# Side-chain edits to a minibinder for a Pedobacter receiver domain

The starting design is an 82-residue minibinder with no reliably predicted position on its target, a response regulator receiver domain-containing protein from Pedobacter. Every structure and outcome here comes from a prediction of the interface, and none from measurement.

Target sequence, possibly a single domain of the protein: MTNIPIATEKRKLLIFEDEDSMQTILTEVLISDRFQVEFVSKEAIGETNSSEPELILLDHSTAPLSHAENLCEKIKSSFPTTPLIVLSAYPLNNFCNYANHMDLFIAKPFDLNHFLSSIESCLTKG

Starting binder sequence: SNRPEYEFEVELPAKYQEDLKELTEEFFQELMAEGREDAIYGYALFRPVAPGIAAAIVVFHSEKVKEEFRKKVEKLLKKLEQ

Backbone model:
């Protein structure tokens, strides 16, 4: 072994995203020494129980808004202590009861630096 | 399966990144107000490419909507460059 032992490995991110192009871009921007990324279909929300993610990202790409809130509720039920970031083109004030269902909202379009710093901020919260 | 995707990509001086971001936000709001939000794929990323140069990538589910956006971006960049 040529390296000093590391106490922890890459931070595990679970991403609910169904669009291939978006998965490709997120892979490109998140592949680093710091992140391990797993993509899961939004249809599998509520059925996923094998991963221990440190952060969850939900890409809300289309309407209706109530569907997005329902998905957030299912995620929080399955991963009650894991931070949840929601990406959406809809304004935050269009989401009902979002404070009970997500930890951070990132509006589209987003700046890469802001996106990455938001992820880091969520990973440092307890 | 996935819906059709129409990618718009442009490189621009980094100092204009916020202007393009604002245009993109306004365009998304216009689409939503017109009931065309299904054309929004919902992805727009701004990242540095080189010193002073940024790239913007915006993806749509409609070729027509992508073309509408491209025209607005072209007009904006011409205005900013004078």
């Amino acid at each position: 072994m040529t390296n000093i032992p590391i106490a922890t490995e890459k931070r595990k991110l679970l991403i609910f995203e169904d669009e291939d192009s978006m998965q490709t871009i997120l892979t490109e921007v998140l592949i680093s020494d710091r992140f391990q990324v797993e993509f899961v279909s939004k249809e599998a929300i509520g059925e996923t129980n094998s991963s221990e993610p440190e952060l969850i990202l939900l890409d809300h790409s289309t309407a209706p808004l109530s569907h997005a809130e329902n998905l957030c509720e299912k995620i929080k039920s399955s991963f009650p202590t894991t931070p949840l970031i929601v990406l959406s083109a809809y304004p935050l004030n269009n989401f009902c009861n979002y404070a009970n269902h997500m930890d951070l909202f990132i509006a589209k379009p987003f700046d890469l630096n802001h996106f990455l710093s938001s992820i880091e901020s969520c990973l440092t919260k307890g | 399966s996935n819906r059709p995707e129409y990618e718009f990509e442009v490189e621009l001086p980094a100092k204009y990144q916020e202007d393009l971001k604002e245009l993109t936000e306004e365009f998304f709001q216009e689409l939503m107000a017109e009931g065309r939000e299904d054309a929004i794929y919902g992805y727009a990323l701004f990242r540095p490419v080189a010193p002073g140069i940024a790239a913007a990538i915006v993806v749509f589910h409609s070729e027509k909507v992508k073309e509408e956006f491209r025209k607005k971006v072209e007009k904006l960049l011409k205005k900013l460059e004078q």

Each mutant is built on the baseline, meaning the best design so far, and compared with it. All edits are to the binder.

## Glutamate in place of His61

Q: His61 is a loop residue with no assignable partner, since the starting pose is uncertain. What does glutamate do here?

A: The calculation disfavors it, and His61 stays. The mutant also lacks a dependable pose, so there are no contacts to explain the result.

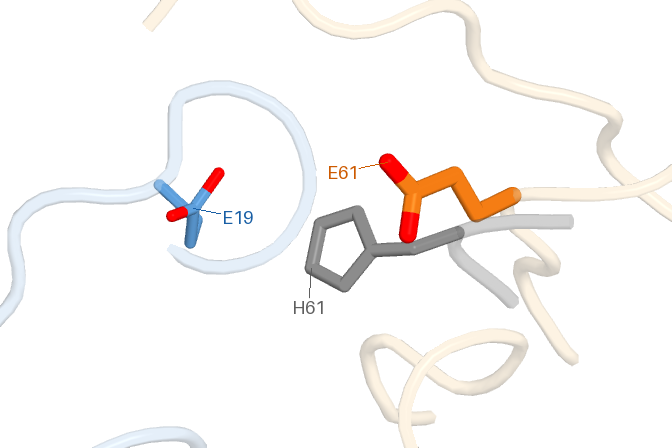
Glutamate in place of His61 near target Glu19, with the old side chain gray, the new one orange and the target blue. The close-ups each come from a single predicted structure, whose polar contacts are dashed; the discussion ignores those that don't recur across predictions.

## Tyrosine in place of Asn2, tryptophan in place of Lys21

Q: Neither Asn2, in a loop, nor Lys21, in helix 1, has defined contacts in the baseline. What if both become aromatic?

A: The pair is disfavored and dropped. The binder's placement remains unclear, and the cost cannot be traced to either edit.

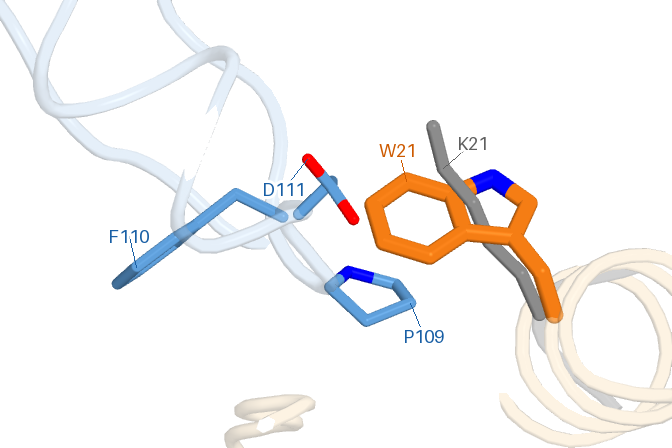
Tryptophan in place of Lys21, with target Pro109, Phe110 and Asp111.

## Isoleucine in place of Leu45

Q: Leu45 lies in strand 2, its partners likewise undefined. How does its isomer isoleucine compare?

A: The calculation rates them about equally, so leucine remains. Moving the side chain's branch closer to the backbone leaves the pose unresolved.

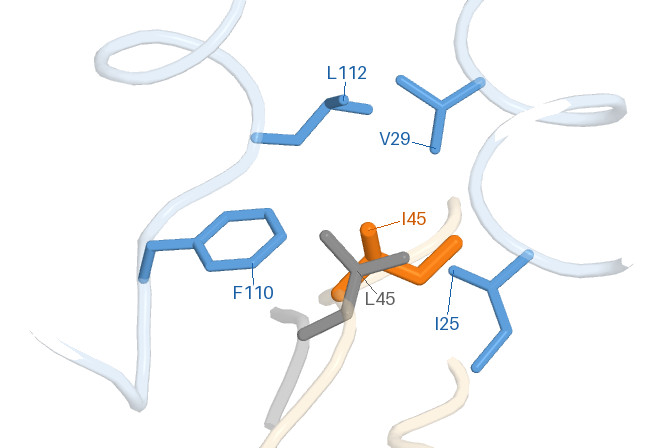
Isoleucine in place of Leu45, with target Ile25, Val29, Phe110 and Leu112.

## Aspartate in place of Glu5

Q: Loop residue Glu5 has no established contact. What happens if it is shortened to aspartate, keeping its charge?

A: The result is essentially unchanged, and Glu5 is retained. Asp5 is modelled with a hydrogen bond to target Ser21, but this brings no clear advantage.

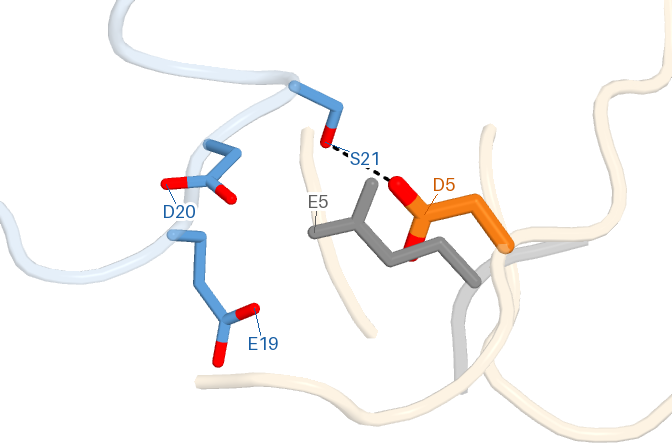
Aspartate in place of Glu5, with target Glu19, Asp20 and Ser21.

## Leucine in place of Tyr43

Q: Tyr43 sits in the loop just before strand 2, with no reliable contacts to read. How does leucine fare?

A: It is strongly favored by the calculation and becomes part of the baseline. The binder now takes a defined position, with Leu43 against Met22 in a target helix. Leucine is a good nonpolar partner for methionine, and it probably fits where tyrosine's larger, rigid ring and hydroxyl are hard to accommodate.

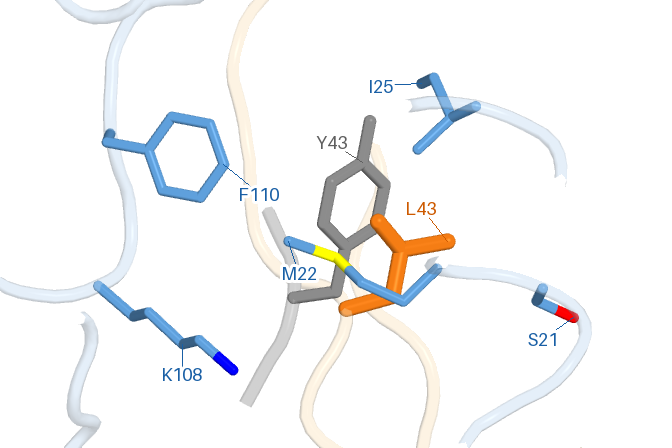
Leucine in place of Tyr43, with target Ser21, Met22, Ile25, Lys108 and Phe110.

## Isoleucine in place of Gln17

Q: Gln17, in helix 1, forms a hydrogen bond with target Asp111. What follows from putting isoleucine there?

A: The calculation heavily disfavors this mutant, so glutamine stays. Ile17 makes no lasting contact with the target. Glutamine's amide can donate a hydrogen bond to aspartate, while isoleucine's shorter hydrocarbon side chain cannot, which likely accounts for the loss.

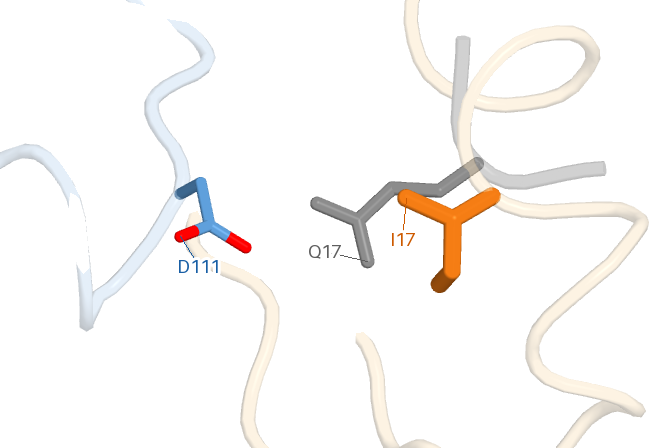
Isoleucine in place of Gln17, with target Asp111.

## Leucine in place of Ala44, tyrosine in place of Phe46

Q: Both of these strand 2 residues rest against target Pro109. Their backbones also hydrogen-bond to the target's backbone, Ala44 at Phe110 and Phe46 at Phe110 and Leu112. What if both side chains grow?

A: Together the edits are strongly disfavored, and neither is kept. The binder no longer has a reliable pose. Backbone pairing needs a close approach, which extra bulk may prevent, though either edit or both could be responsible.

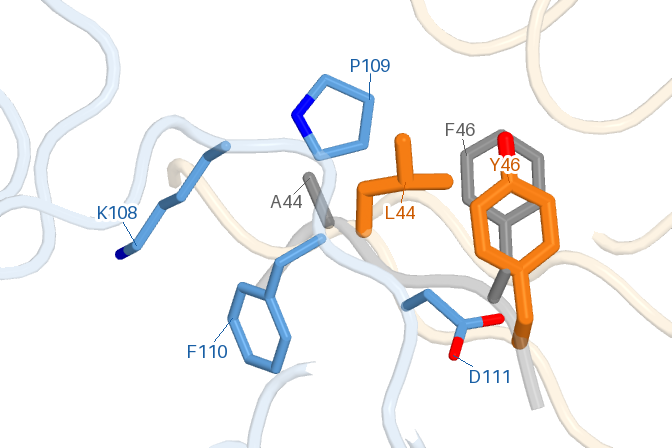
Leucine in place of Ala44 and tyrosine in place of Phe46, overlaid on the baseline's pose with target Lys108, Pro109, Phe110 and Asp111.

## Histidine in place of Arg47

Q: Arg47, in strand 2, lies against target Leu112. How does histidine compare?

A: It is disfavored by a wide margin, and arginine remains. His47 still touches target Leu112. Contacts even appear elsewhere: binder Ser1 hydrogen-bonds to target Glu19, and binder Glu25 and Phe28 meet target Pro109. These changes do not explain the drop. Possibly the long, positive arginine better complements nearby target Glu28 than a shorter, mostly neutral histidine does.

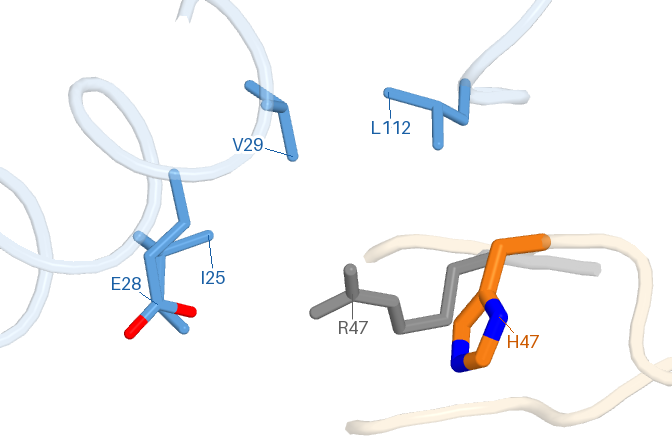
Histidine in place of Arg47, with target Ile25, Glu28, Val29 and Leu112.

## Alanine in place of Phe46

Q: Phe46 contacts target Pro109 while its backbone pairs with target Phe110 and Leu112. What does trimming it to alanine do?

A: The mutant is sharply disfavored by the calculation, so Phe46 stays. Its placement on the target becomes uncertain. Alanine could make the same backbone bonds, which suggests that the ring, lying against proline as aromatic rings often do, helps hold strand 2 in position.

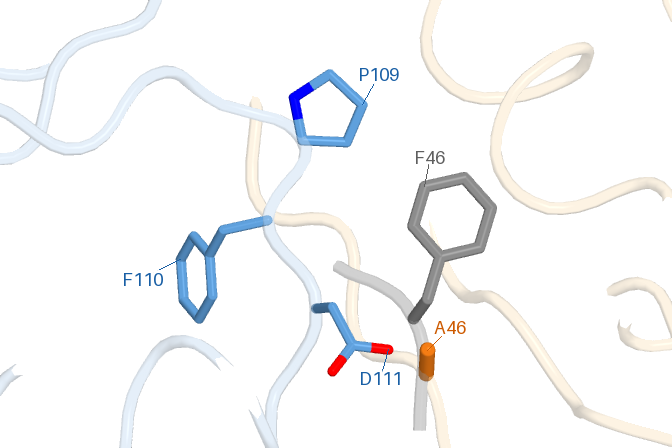
Alanine in place of Phe46, overlaid on the baseline's pose with target Pro109, Phe110 and Asp111.

## Glutamine in place of Glu25, leucine in place of Ala56

Q: Binder Glu25, in helix 1, only grazes target Ala107, Lys108 and Pro109, and Ala56, in strand 3, has no consistent target contact. What comes of neutralizing the first and enlarging the second?

A: The calculation favors this mutant, and both edits enter the baseline. Gln25 brushes the same residues as before, while Leu56 reaches target Pro109. Fuller nonpolar packing around the proline is a plausible reason, but removing the charge may also matter, and the two effects cannot be separated.

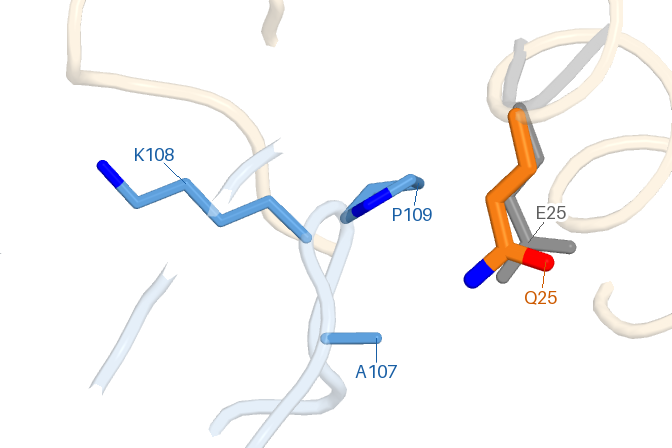
Glutamine in place of Glu25, with target Ala107, Lys108 and Pro109.

## Leucine in place of Glu37

Q: Loop residue Glu37 makes glancing contact with target Thr62. What does a nonpolar leucine change?

A: The edit is neither favored nor disfavored to any clear degree, and it is left out. Leu37 settles against target Thr62 and Tyr90. Meanwhile, binder Tyr41 loses its hydrogen bond to target Ser21, and binder Arg47 loses the salt bridge it makes to target Glu28 in the baseline. The gains and losses may cancel.

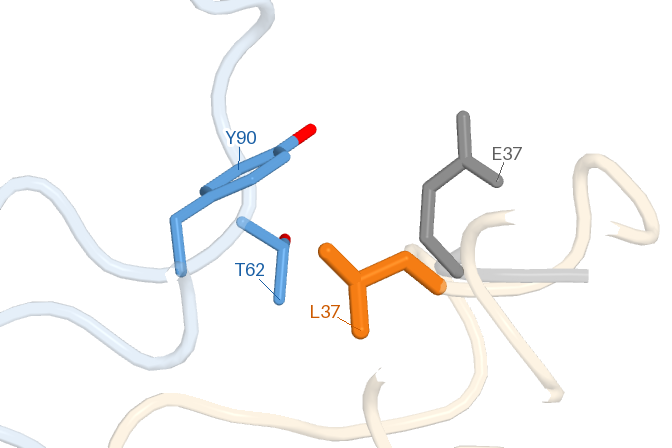
Leucine in place of Glu37, with target Thr62 and Tyr90.

## Phenylalanine in place of Leu43

Q: Leu43 sits against target Met22. How does phenylalanine, a ring without tyrosine's hydroxyl, fare in this loop?

A: Phenylalanine is disfavored by the calculation, and leucine keeps its place. Phe43 touches target Ser21 and Ile25 as well as Met22, but the hydrogen bond from binder Tyr41 and the salt bridge from binder Arg47 disappear. The Leu37 mutant loses both without a net penalty, so they may not be the whole explanation. With both aromatic residues trailing leucine, a ring probably fits this spot less well.

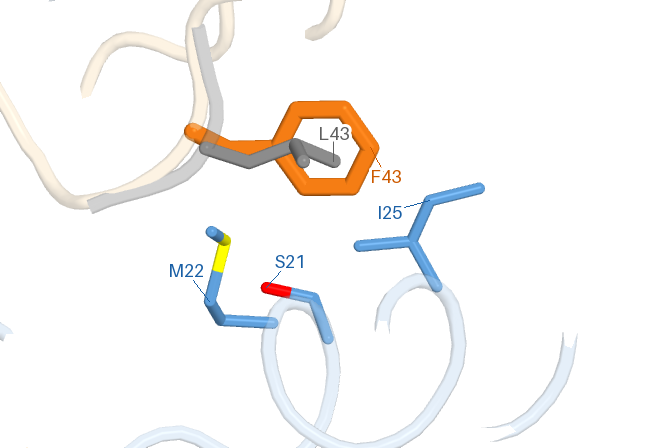
Phenylalanine in place of Leu43, with target Ser21, Met22 and Ile25.

## Threonine in place of Glu5, lysine in place of Ala44

Q: Glu5 skims target Ser21 from its loop, while Ala44 in strand 2 touches target Pro109 and pairs with the backbone of target Phe110. What happens with threonine and lysine in these positions?

A: The calculation strongly disfavors the combination, and the baseline stands. No trustworthy pose remains. Lys44 is the likelier cause, since a long, positive side chain could crowd the paired backbones and repel target Lys108. Both mutants that enlarge Ala44 lose their pose, but each carries a second edit, so this remains an inference.

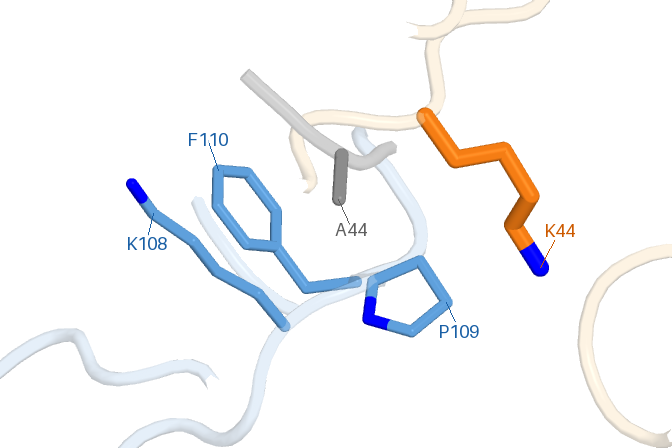
Lysine in place of Ala44, with target Lys108, Pro109 and Phe110.

## Valine in place of Thr24, glutamate in place of Ile57

Q: Thr24, in helix 1, leans on target Pro109, and Ile57, in strand 3, has no persistent target contact. What if the first loses its hydroxyl and the second gains a charge?

A: The mutant comes out roughly level with the baseline and is not adopted. Val24, similar in shape to threonine, keeps the proline contact, and Glu57 finds no regular target partner. Binder His61 gains a hydrogen bond to target Glu19, while binder Tyr41 loses its bond to target Ser21 and binder Leu56 leaves target Pro109. These shifts may offset one another.

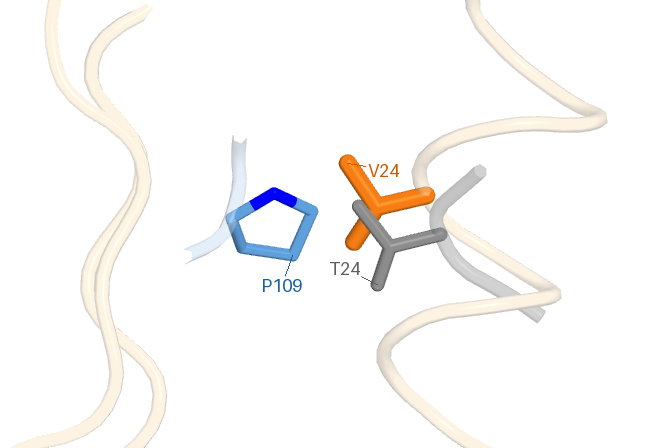
Valine in place of Thr24, with target Pro109.

## Asparagine in place of Glu5

Q: Glu5 has only a faint contact with target Ser21. How does a shorter, neutral amide compare?

A: The calculation shows no real preference, so Glu5 stays. Asn5 has no sustained target contact, suggesting that the original touch contributes little.

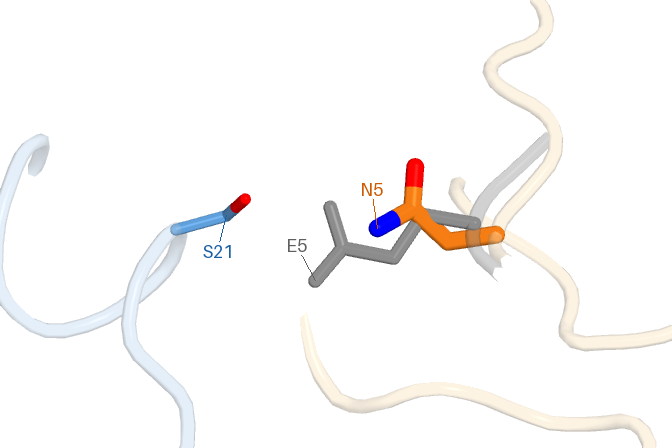
Asparagine in place of Glu5, with target Ser21.

## Glutamine in place of Glu5, isoleucine in place of Leu45

Q: Glu5 grazes target Ser21, and Leu45 in strand 2 now lies against target Ile25 and Phe110. What do two replacements of similar size do?

A: They make little difference to the calculation, and neither is carried forward. Gln5 still just reaches target Ser21. Ile45 keeps leucine's partners and adds target Leu112, so this hydrophobic patch appears to accept either isomer.

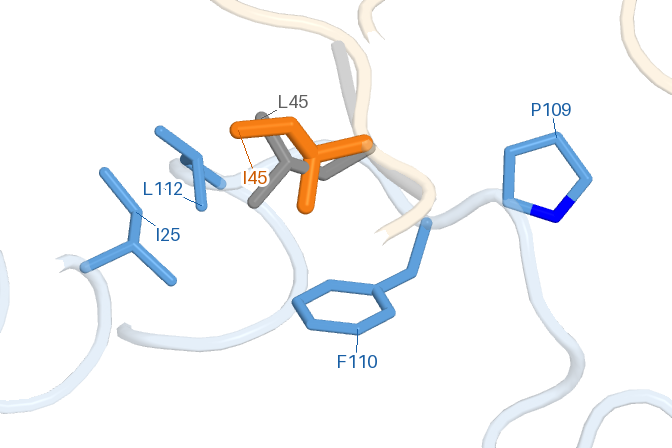
Isoleucine in place of Leu45, with target Ile25, Pro109, Phe110 and Leu112.

## What this target wants from a binder

The best design has leucine in place of Tyr43, glutamine in place of Glu25 and leucine in place of Ala56. The calculation strongly favors it over the start and predicts its interface with confidence.

Final binder sequence: SNRPEYEFEVELPAKYQEDLKELTQEFFQELMAEGREDAIYGLALFRPVAPGIAALIVVFHSEKVKEEFRKKVEKLLKKLEQ

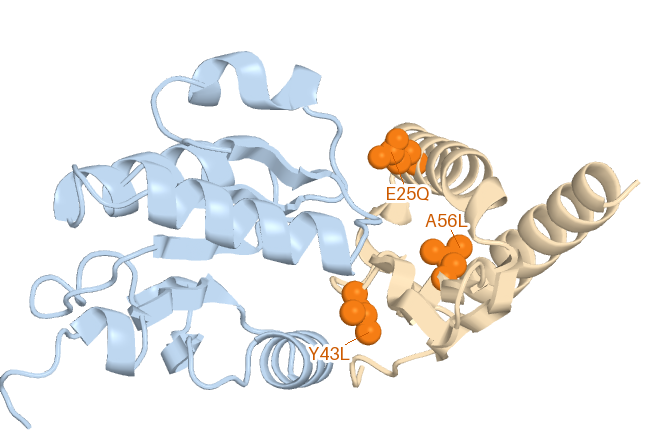
The whole final complex, with the target pale blue, the binder pale orange and the side chains that differ from the start as orange spheres.

The predictions favor a binder whose strand 2 pairs with the target backbone at Phe110 and Leu112 while side chains gather around target Pro109. That strand does best with an aromatic ring at 46, probably a small residue at 44, and leucine or isoleucine at 45. Binder Lys21, Thr24 and Leu56 complete the packing around the proline, although Leu56 is favored only as a pair with Gln25.

On either side, the calculation prefers an aliphatic leucine at 43 against target Met22, a hydrogen-bonding glutamine at 17 for target Asp111, and a long, positive arginine at 47 for target Glu28 and Leu112. Untested positions extend the modelled interface: binder Phe28 and Met32 meet target Ala89, binder Ile40 meets target Thr62, and binder Tyr41 and the Gly42 backbone hydrogen-bond to target Ser21 and Lys108, respectively. Binder position 5 appears to matter little.

The predictions argue against tyrosine or phenylalanine at 43, isoleucine at 17, histidine at 47, loss of the ring at 46 and, less certainly, bulk at 44. Extra contacts alone do not earn their favor, so added packing should leave the paired backbones and the neighboring polar contacts intact.